The target is an acyl-CoA-binding protein from fungi of the family Glomeraceae. The site is largely helical, with contributions from neighbouring loops, and presents aromatic and aliphatic side chains among charged ones. The binder is a nanobody of 115 residues.

Target sequence: MTDINRSAEFDAAAKEFEEVVKNHNPSDEDKLEGYALFKQGSFGDNTKPEPGFFARTDKAKWNAYNTKKGITPEDAQKQYVDFVAKMKEKYGS

Starting nanobody sequence: QLQLVESGGGLVQAGGSMRLSCAASRNIQLDTMGWHRQAPGKQRELVAKIILTKIDYADSVKGRFTISRDNTKNTVYLQMNSLKVEDTAVYYCAAEAYFDRGEYWGQGTQVTVSS

Here is the predicted structure of the unmutated complex.
Amino acid sequence: MTDINRSAEFDAAAKEFEEVVKNHNPSDEDKLEGYALFKQGSFGDNTKPEPGFFARTDKAKWNAYNTKKGITPEDAQKQYVDFVAKMKEKYGS
Amino acid sequence: QLQLVESGGGLVQAGGSMRLSCAASRNIQLDTMGWHRQAPGKQRELVAKIILTKIDYADSVKGRFTISRDNTKNTVYLQMNSLKVEDTAVYYCAAEAYFDRGEYWGQGTQVTVSS
């Protein structure tokens, strides 16, 4: 298990996004983008095997996370902070 | 941490209906929520799963069972209609957390369908 250092800004952004979701219920696409960046920033590259043919909803999360492969955790954390700022502007905080 | 508590199980006649509830200890709007069941002598199997706004059902329950979520009450439901004896099992609420790696399970609730 690799310990990835999480910045204070990243942790704060996660809390802010939780409030955005609770108060505004963003689109599934926005939620998946947030999921992907959060997982990449927290855990690095997706190492889970691709879900089976009949697991379509699991596949959507897997696909989203997999699009961030290769982005360093540090850069993904910065992108997540920017993403959450955009979500706050788009939906209101 | 996330705590899940199932309720609503019991004895029901075949053809009947029953609604299970799963109360969560915090907001679950981002989490993957689902119901699994385990019949005596069998492996635990997925019954229904809700991810964001998407829902998957096991083929054996499609058209008879409905999963839903009330985010204001932090509660997930499983409405079970047209129950069959083969639906007899312990039903478990499960969550895969969005913000950590956690998998969380309730203690289970028994559903017994009599002929």

All structures and outcomes here are computed by a predictive model rather than measured, and real binding may differ. Residues are numbered sequentially along each chain, not by an antibody convention. Each variant is made from, and compared with, the best design so far, called the parent; an edit is carried forward only if it ranks better.

Asn27Ser, in CDR1, leaves the ranking essentially unchanged. The asparagine only grazes the target's Lys22, and the smaller serine does the same. The position appears to be peripheral, with either polar side chain serving equally, and the starting design remains the parent.

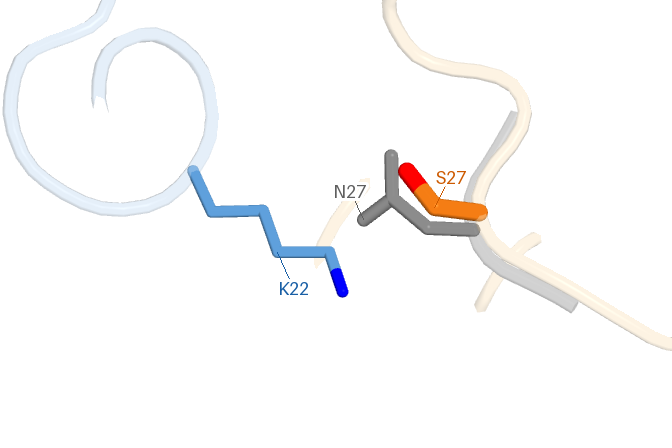
Asn27Ser beside target Lys22, with the old side chain in gray, the new one in orange and the target in blue. The close-ups each come from a single predicted structure, whose polar contacts are dashed; the discussion ignores those that don't recur across predictions.

The CDR3 variant Arg101Gly ranks worse. Arginine rests against the target's Phe43, whereas with glycine the model finds no reliable placement for the nanobody. Removing the side chain gives up that packing and may also loosen the loop.

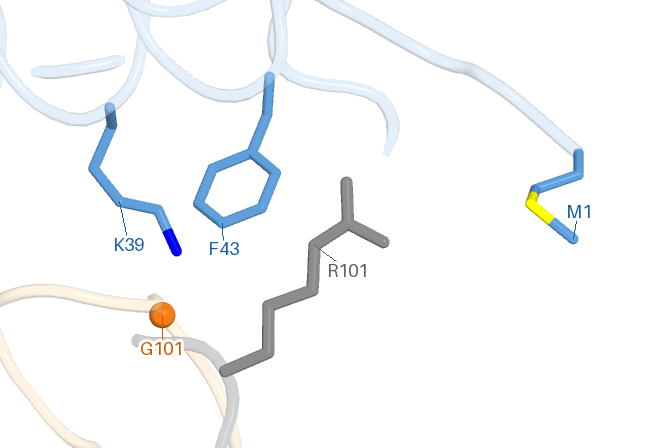
Arg101Gly, with target residues Met1, Lys39 and Phe43.

Gln29Ser, in CDR1, is expected to hurt. The parent's glutamine lies against target Val21 and forms a hydrogen bond to target Asn25. Serine is also polar but probably too short to do both, and the variant's binding mode is uncertain.

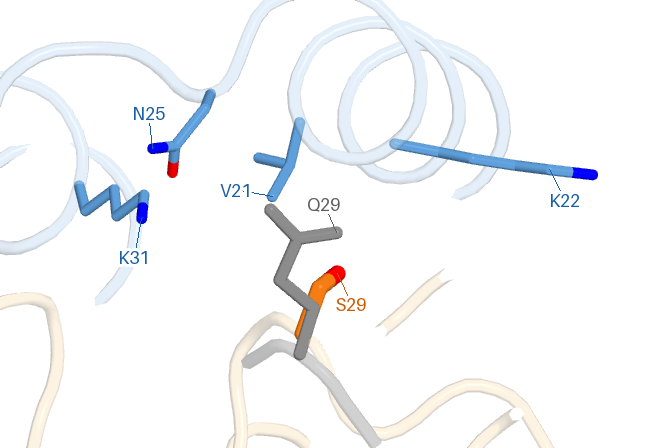
Gln29Ser near Val21, Lys22, Asn25 and Lys31 of the target.

With Phe99Arg in CDR3, the design ranks worse. The phenyl ring contacts Ala14, Glu18 and Phe38 on the target's helices, while the arginine variant yields no dependable complex. Although Glu18 offers an opposite charge, this patch seems better suited to a nonpolar ring.

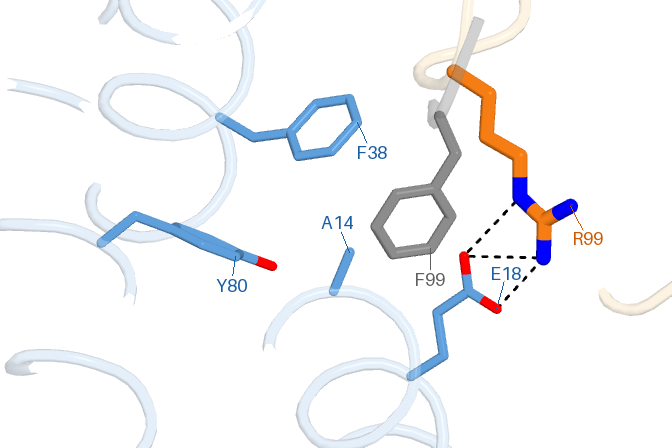
Phe99Arg among target residues Ala14, Glu18, Phe38 and Tyr80.

Asp56Thr, in CDR2, ranks about level with the parent, which is retained. Aspartate both touches and hydrogen-bonds to the target's Thr57. The variant cannot be positioned with certainty, so whether threonine replaces these interactions is unknown, and the contacts do not explain the tie.

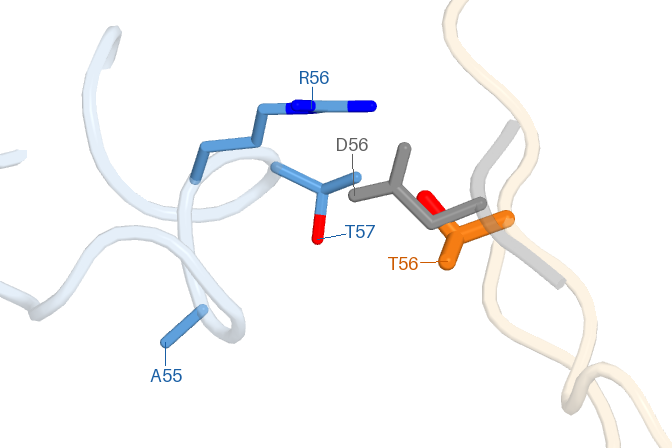
Asp56Thr alongside target Ala55, Arg56 and Thr57.

The CDR2 edit Lys54Ile ranks far better and is carried forward. Lysine contacts only Thr57 of the target, whereas isoleucine lies against both Arg56 and Thr57. A branched, neutral side chain plausibly fits their nonpolar portions while removing a positive charge from the vicinity of Arg56.

The surrounding contacts also shift. The backbones of binder Thr53 and Ile55 gain hydrogen bonds to target Asp28 and Arg56, respectively, and binder Lys49 meets target Thr57, although binder Ile51 loses contact with target Asp58. Part of the benefit may therefore come from better seating of CDR2 as a whole.

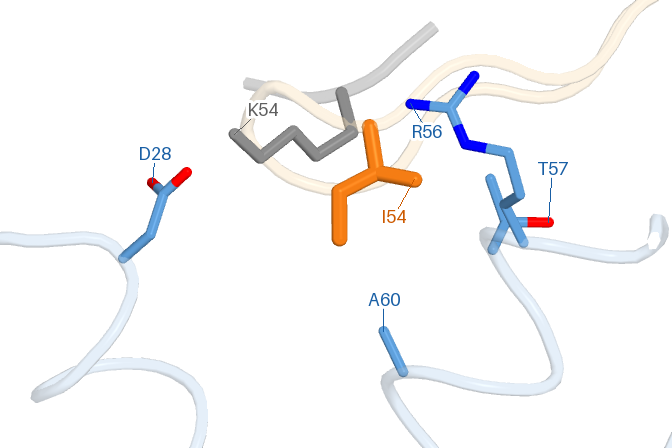
Lys54Ile, with Asp28, Arg56, Thr57 and Ala60 of the target.

Tyr98Leu, in CDR3, ranks worse than this new parent. Tyrosine lies against target Gly34, Tyr35 and Phe38 and hydrogen-bonds to the backbone of the first two. Leucine keeps Tyr35 and Phe38 and reaches target Lys39, but loses Gly34 and the hydrogen bonds. Meanwhile, binder Gln29 exchanges its bond to target Asn25 for bonds to Lys31 and the Val21 backbone. A flat ring probably covers this helical surface better than a shorter, branched chain.

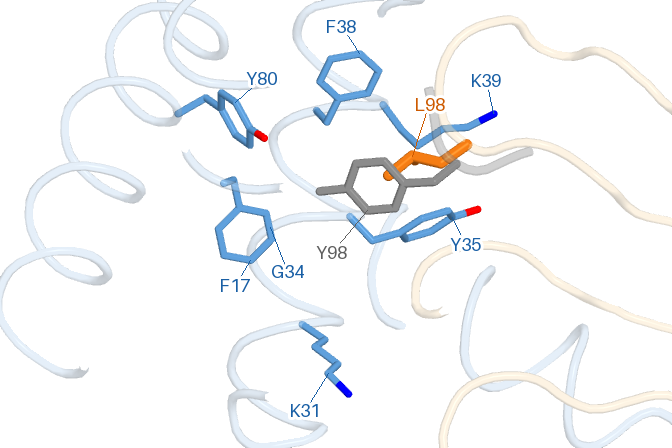
Tyr98Leu and target residues including Gly34, Tyr35, Phe38 and Lys39.

In CDR2, Asp56His is expected to hurt greatly. In the current parent, aspartate nestles against target Ala55, Arg56 and Thr57, hydrogen-bonding to the backbone of the latter two and to the Thr57 side chain. Histidine leaves the complex poorly defined, perhaps because its ring cannot fit where a compact carboxylate does. The smaller threonine is tolerated, but in the earlier parent, where this position is less engaged.

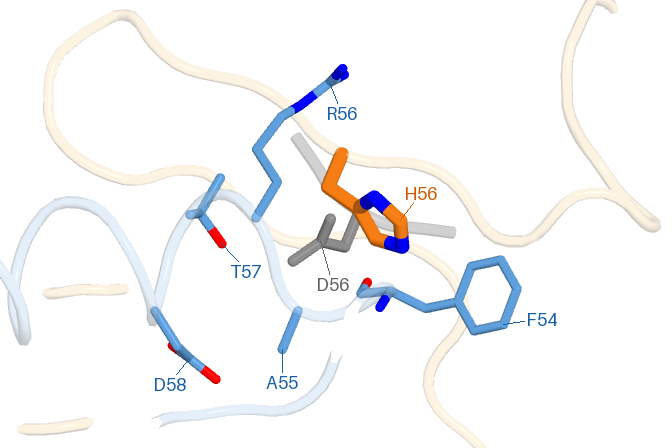
Asp56His beside the target segment from Phe54 to Asp58.

Lys49Leu, also in CDR2, ranks far worse. Lysine forms a salt bridge with the target's Asp58 and leans on its Thr57. Leucine has neither the charge nor the reach for that pairing, which may be why no convincing docked arrangement emerges.

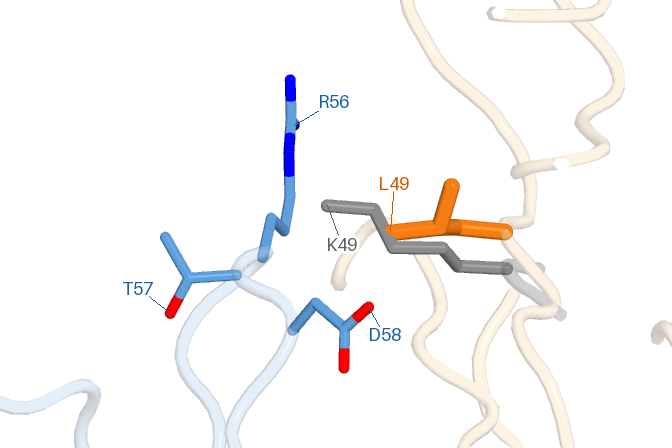
Lys49Leu, with target Arg56, Thr57 and Asp58.

The variant Ile55Ala, in CDR2, ranks worse. Both residues make the same backbone hydrogen bond to target Arg56, so direct contacts do not account for the difference. The larger side chain may support the nanobody's own structure.

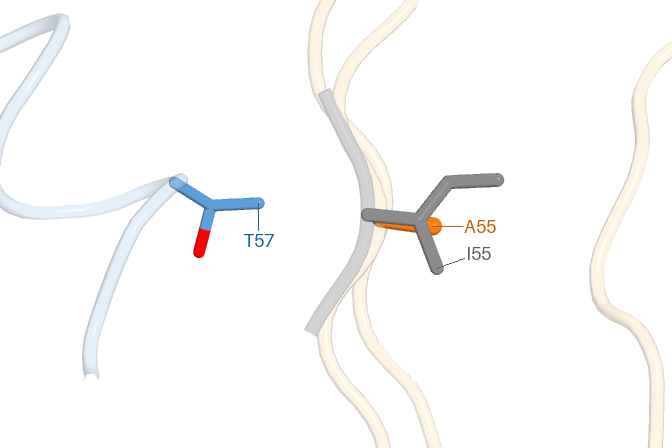
Ile55Ala near Thr57 of the target.

Introducing Thr32Asn into CDR1 gives a far worse ranking. Threonine hydrogen-bonds to the target's Lys61, and with asparagine the nanobody's position becomes uncertain. An amide can also accept a bond from lysine, so the result suggests that threonine's length or branching matters as well as its polarity.

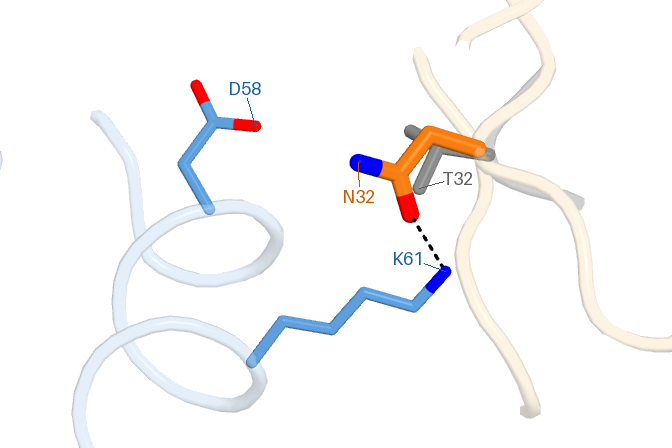
Thr32Asn, with target residues Asp58 and Lys61.

Arg101Tyr, in CDR3, is expected to hurt. Arginine in this parent touches target Met1 and Phe43; tyrosine keeps Phe43 and trades Met1 for Lys39. Since both glycine and tyrosine fall short, arginine's reach or charge may be useful, though the contacts do not show which.

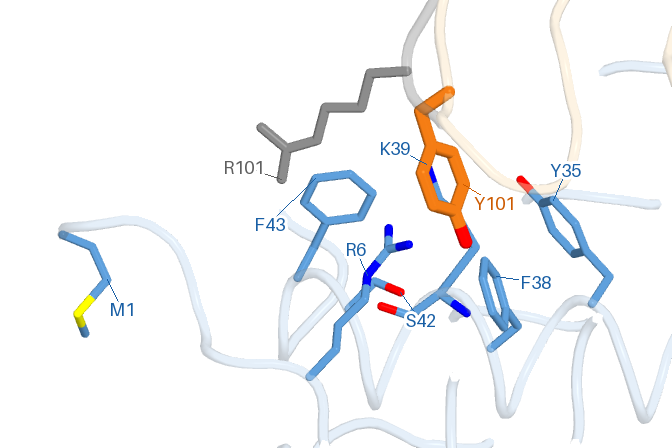
Arg101Tyr among target residues including Met1, Lys39 and Phe43.

The CDR3 variant Tyr98Phe ranks better and becomes the parent. Removing the hydroxyl eliminates the hydrogen bonds to the target backbone, but the ring stays against target Gly34, Tyr35 and Phe38 and now also meets Phe17. Taken with the leucine variant, this points to the aromatic ring as the valuable feature. In such nonpolar surroundings, the hydroxyl's bonds may not repay the cost of removing it from water.

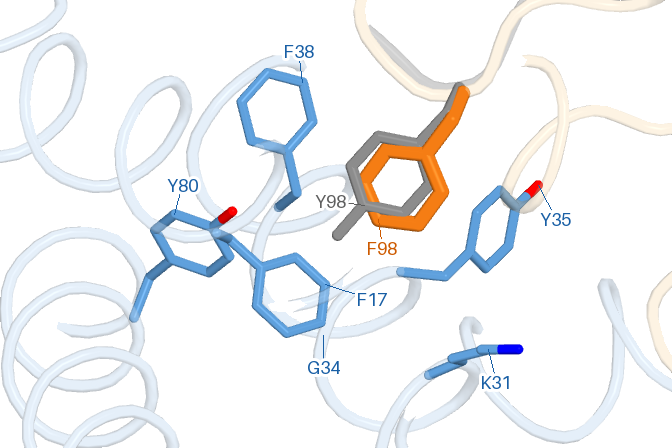
Tyr98Phe and target residues including Phe17, Gly34, Tyr35 and Phe38.

Glu96Asp, in CDR3, ranks far worse. The shorter acid keeps the salt bridge to target Lys61 and no longer sits close to the like charge of target Asp58, which would seem favorable. Elsewhere, binder Asp56 loses its packing against target Thr57. These changes do not readily explain so large a decline.

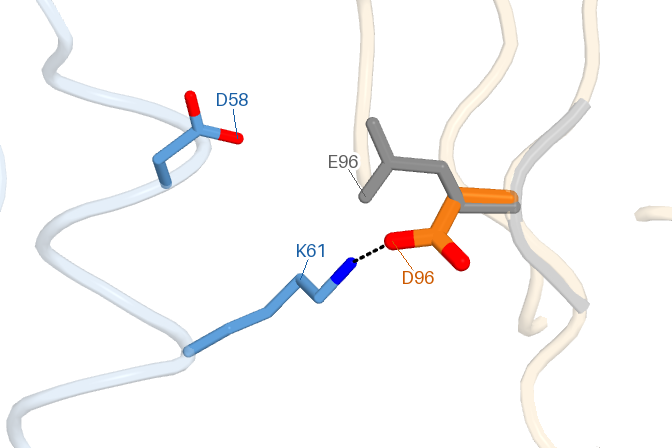
Glu96Asp beside Asp58 and Lys61 of the target.

Ile51Ser, in CDR2, is expected to help and is carried forward. Isoleucine touches target Thr57 and Lys61, while serine keeps only Thr57. Lys61 loses its salt bridge to binder Glu96 and instead hydrogen-bonds to the backbone of binder Leu30, and the backbones of binder Phe98 and Asp100 gain bonds to target Lys39. The benefit thus appears indirect: a smaller residue may leave room for CDR1 and CDR3 to settle against these lysines.

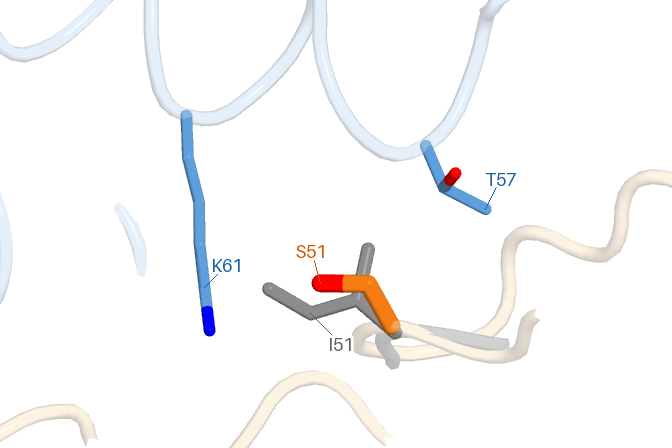
Ile51Ser, with target Thr57 and Lys61.

With Asp100Asn in CDR3, the design ranks far worse. Aspartate's backbone hydrogen-bonds to target Lys39, whereas asparagine scarcely reaches that residue. Binder Phe98 also loses its bond to Lys39 and its contacts with target Phe17 and Gly34, and the positive charge of binder Arg101 now lies near Lys39. The acid's negative charge may help hold the loop in register between these basic groups.

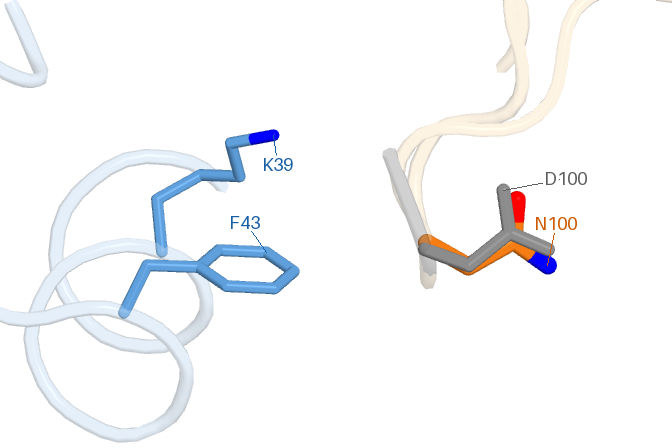
Asp100Asn near target residues Lys39 and Phe43.

The best design overall combines Lys54Ile, Tyr98Phe and Ile51Ser. It ranks far better than the starting nanobody, and its predicted interface is well defined.

Final nanobody sequence: QLQLVESGGGLVQAGGSMRLSCAASRNIQLDTMGWHRQAPGKQRELVAKISLTIIDYADSVKGRFTISRDNTKNTVYLQMNSLKVEDTAVYYCAAEAFFDRGEYWGQGTQVTVSS

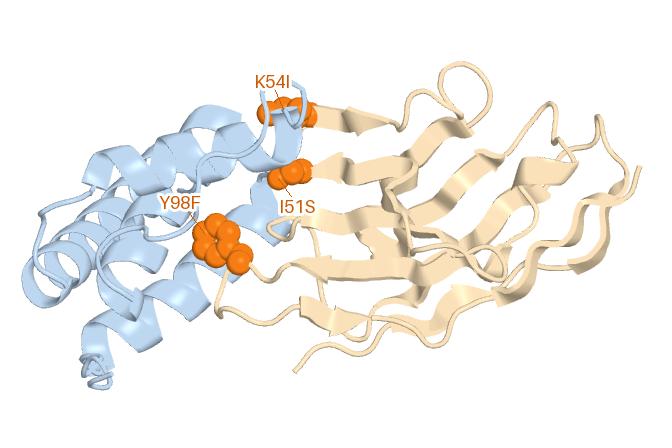
The whole final complex, with the target in pale blue, the binder in pale orange and the side chains that differ from the start as orange spheres.

Against this target, the predictions favor aromatic packing from CDR3 onto the helices. Binder Phe98 covers target Phe17, Gly34, Tyr35 and Phe38, where it is preferred to tyrosine or leucine, and binder Phe99 covers target Ala14, Glu18 and Phe38. Around them, the loop does best with Asp100 by target Lys39, Arg101 on target Phe43 and, for unclear reasons, glutamate rather than aspartate at position 96.

In CDR2, the predictions favor a close match to the target stretch from Ala55 to Asp58: lysine at binder position 49 for the salt bridge, a small serine at 51, nonpolar isoleucine at 54 and 55, and a compact hydrogen-bond acceptor such as aspartate at 56. Binder Leu52 and Thr53 engage target Asp28 but are not varied. In CDR1, Gln29 and Thr32 supply hydrogen bonds to target Asn25 and Lys61, while position 27 accepts serine as readily as asparagine.

The edits expected to hurt most, and so to be avoided, remove the charge at binder position 49 or 100, place a bulkier residue at 32 or 56, or shorten the acid at 96. A positive side chain at 54 or 99 is also disfavored relative to the nonpolar residue.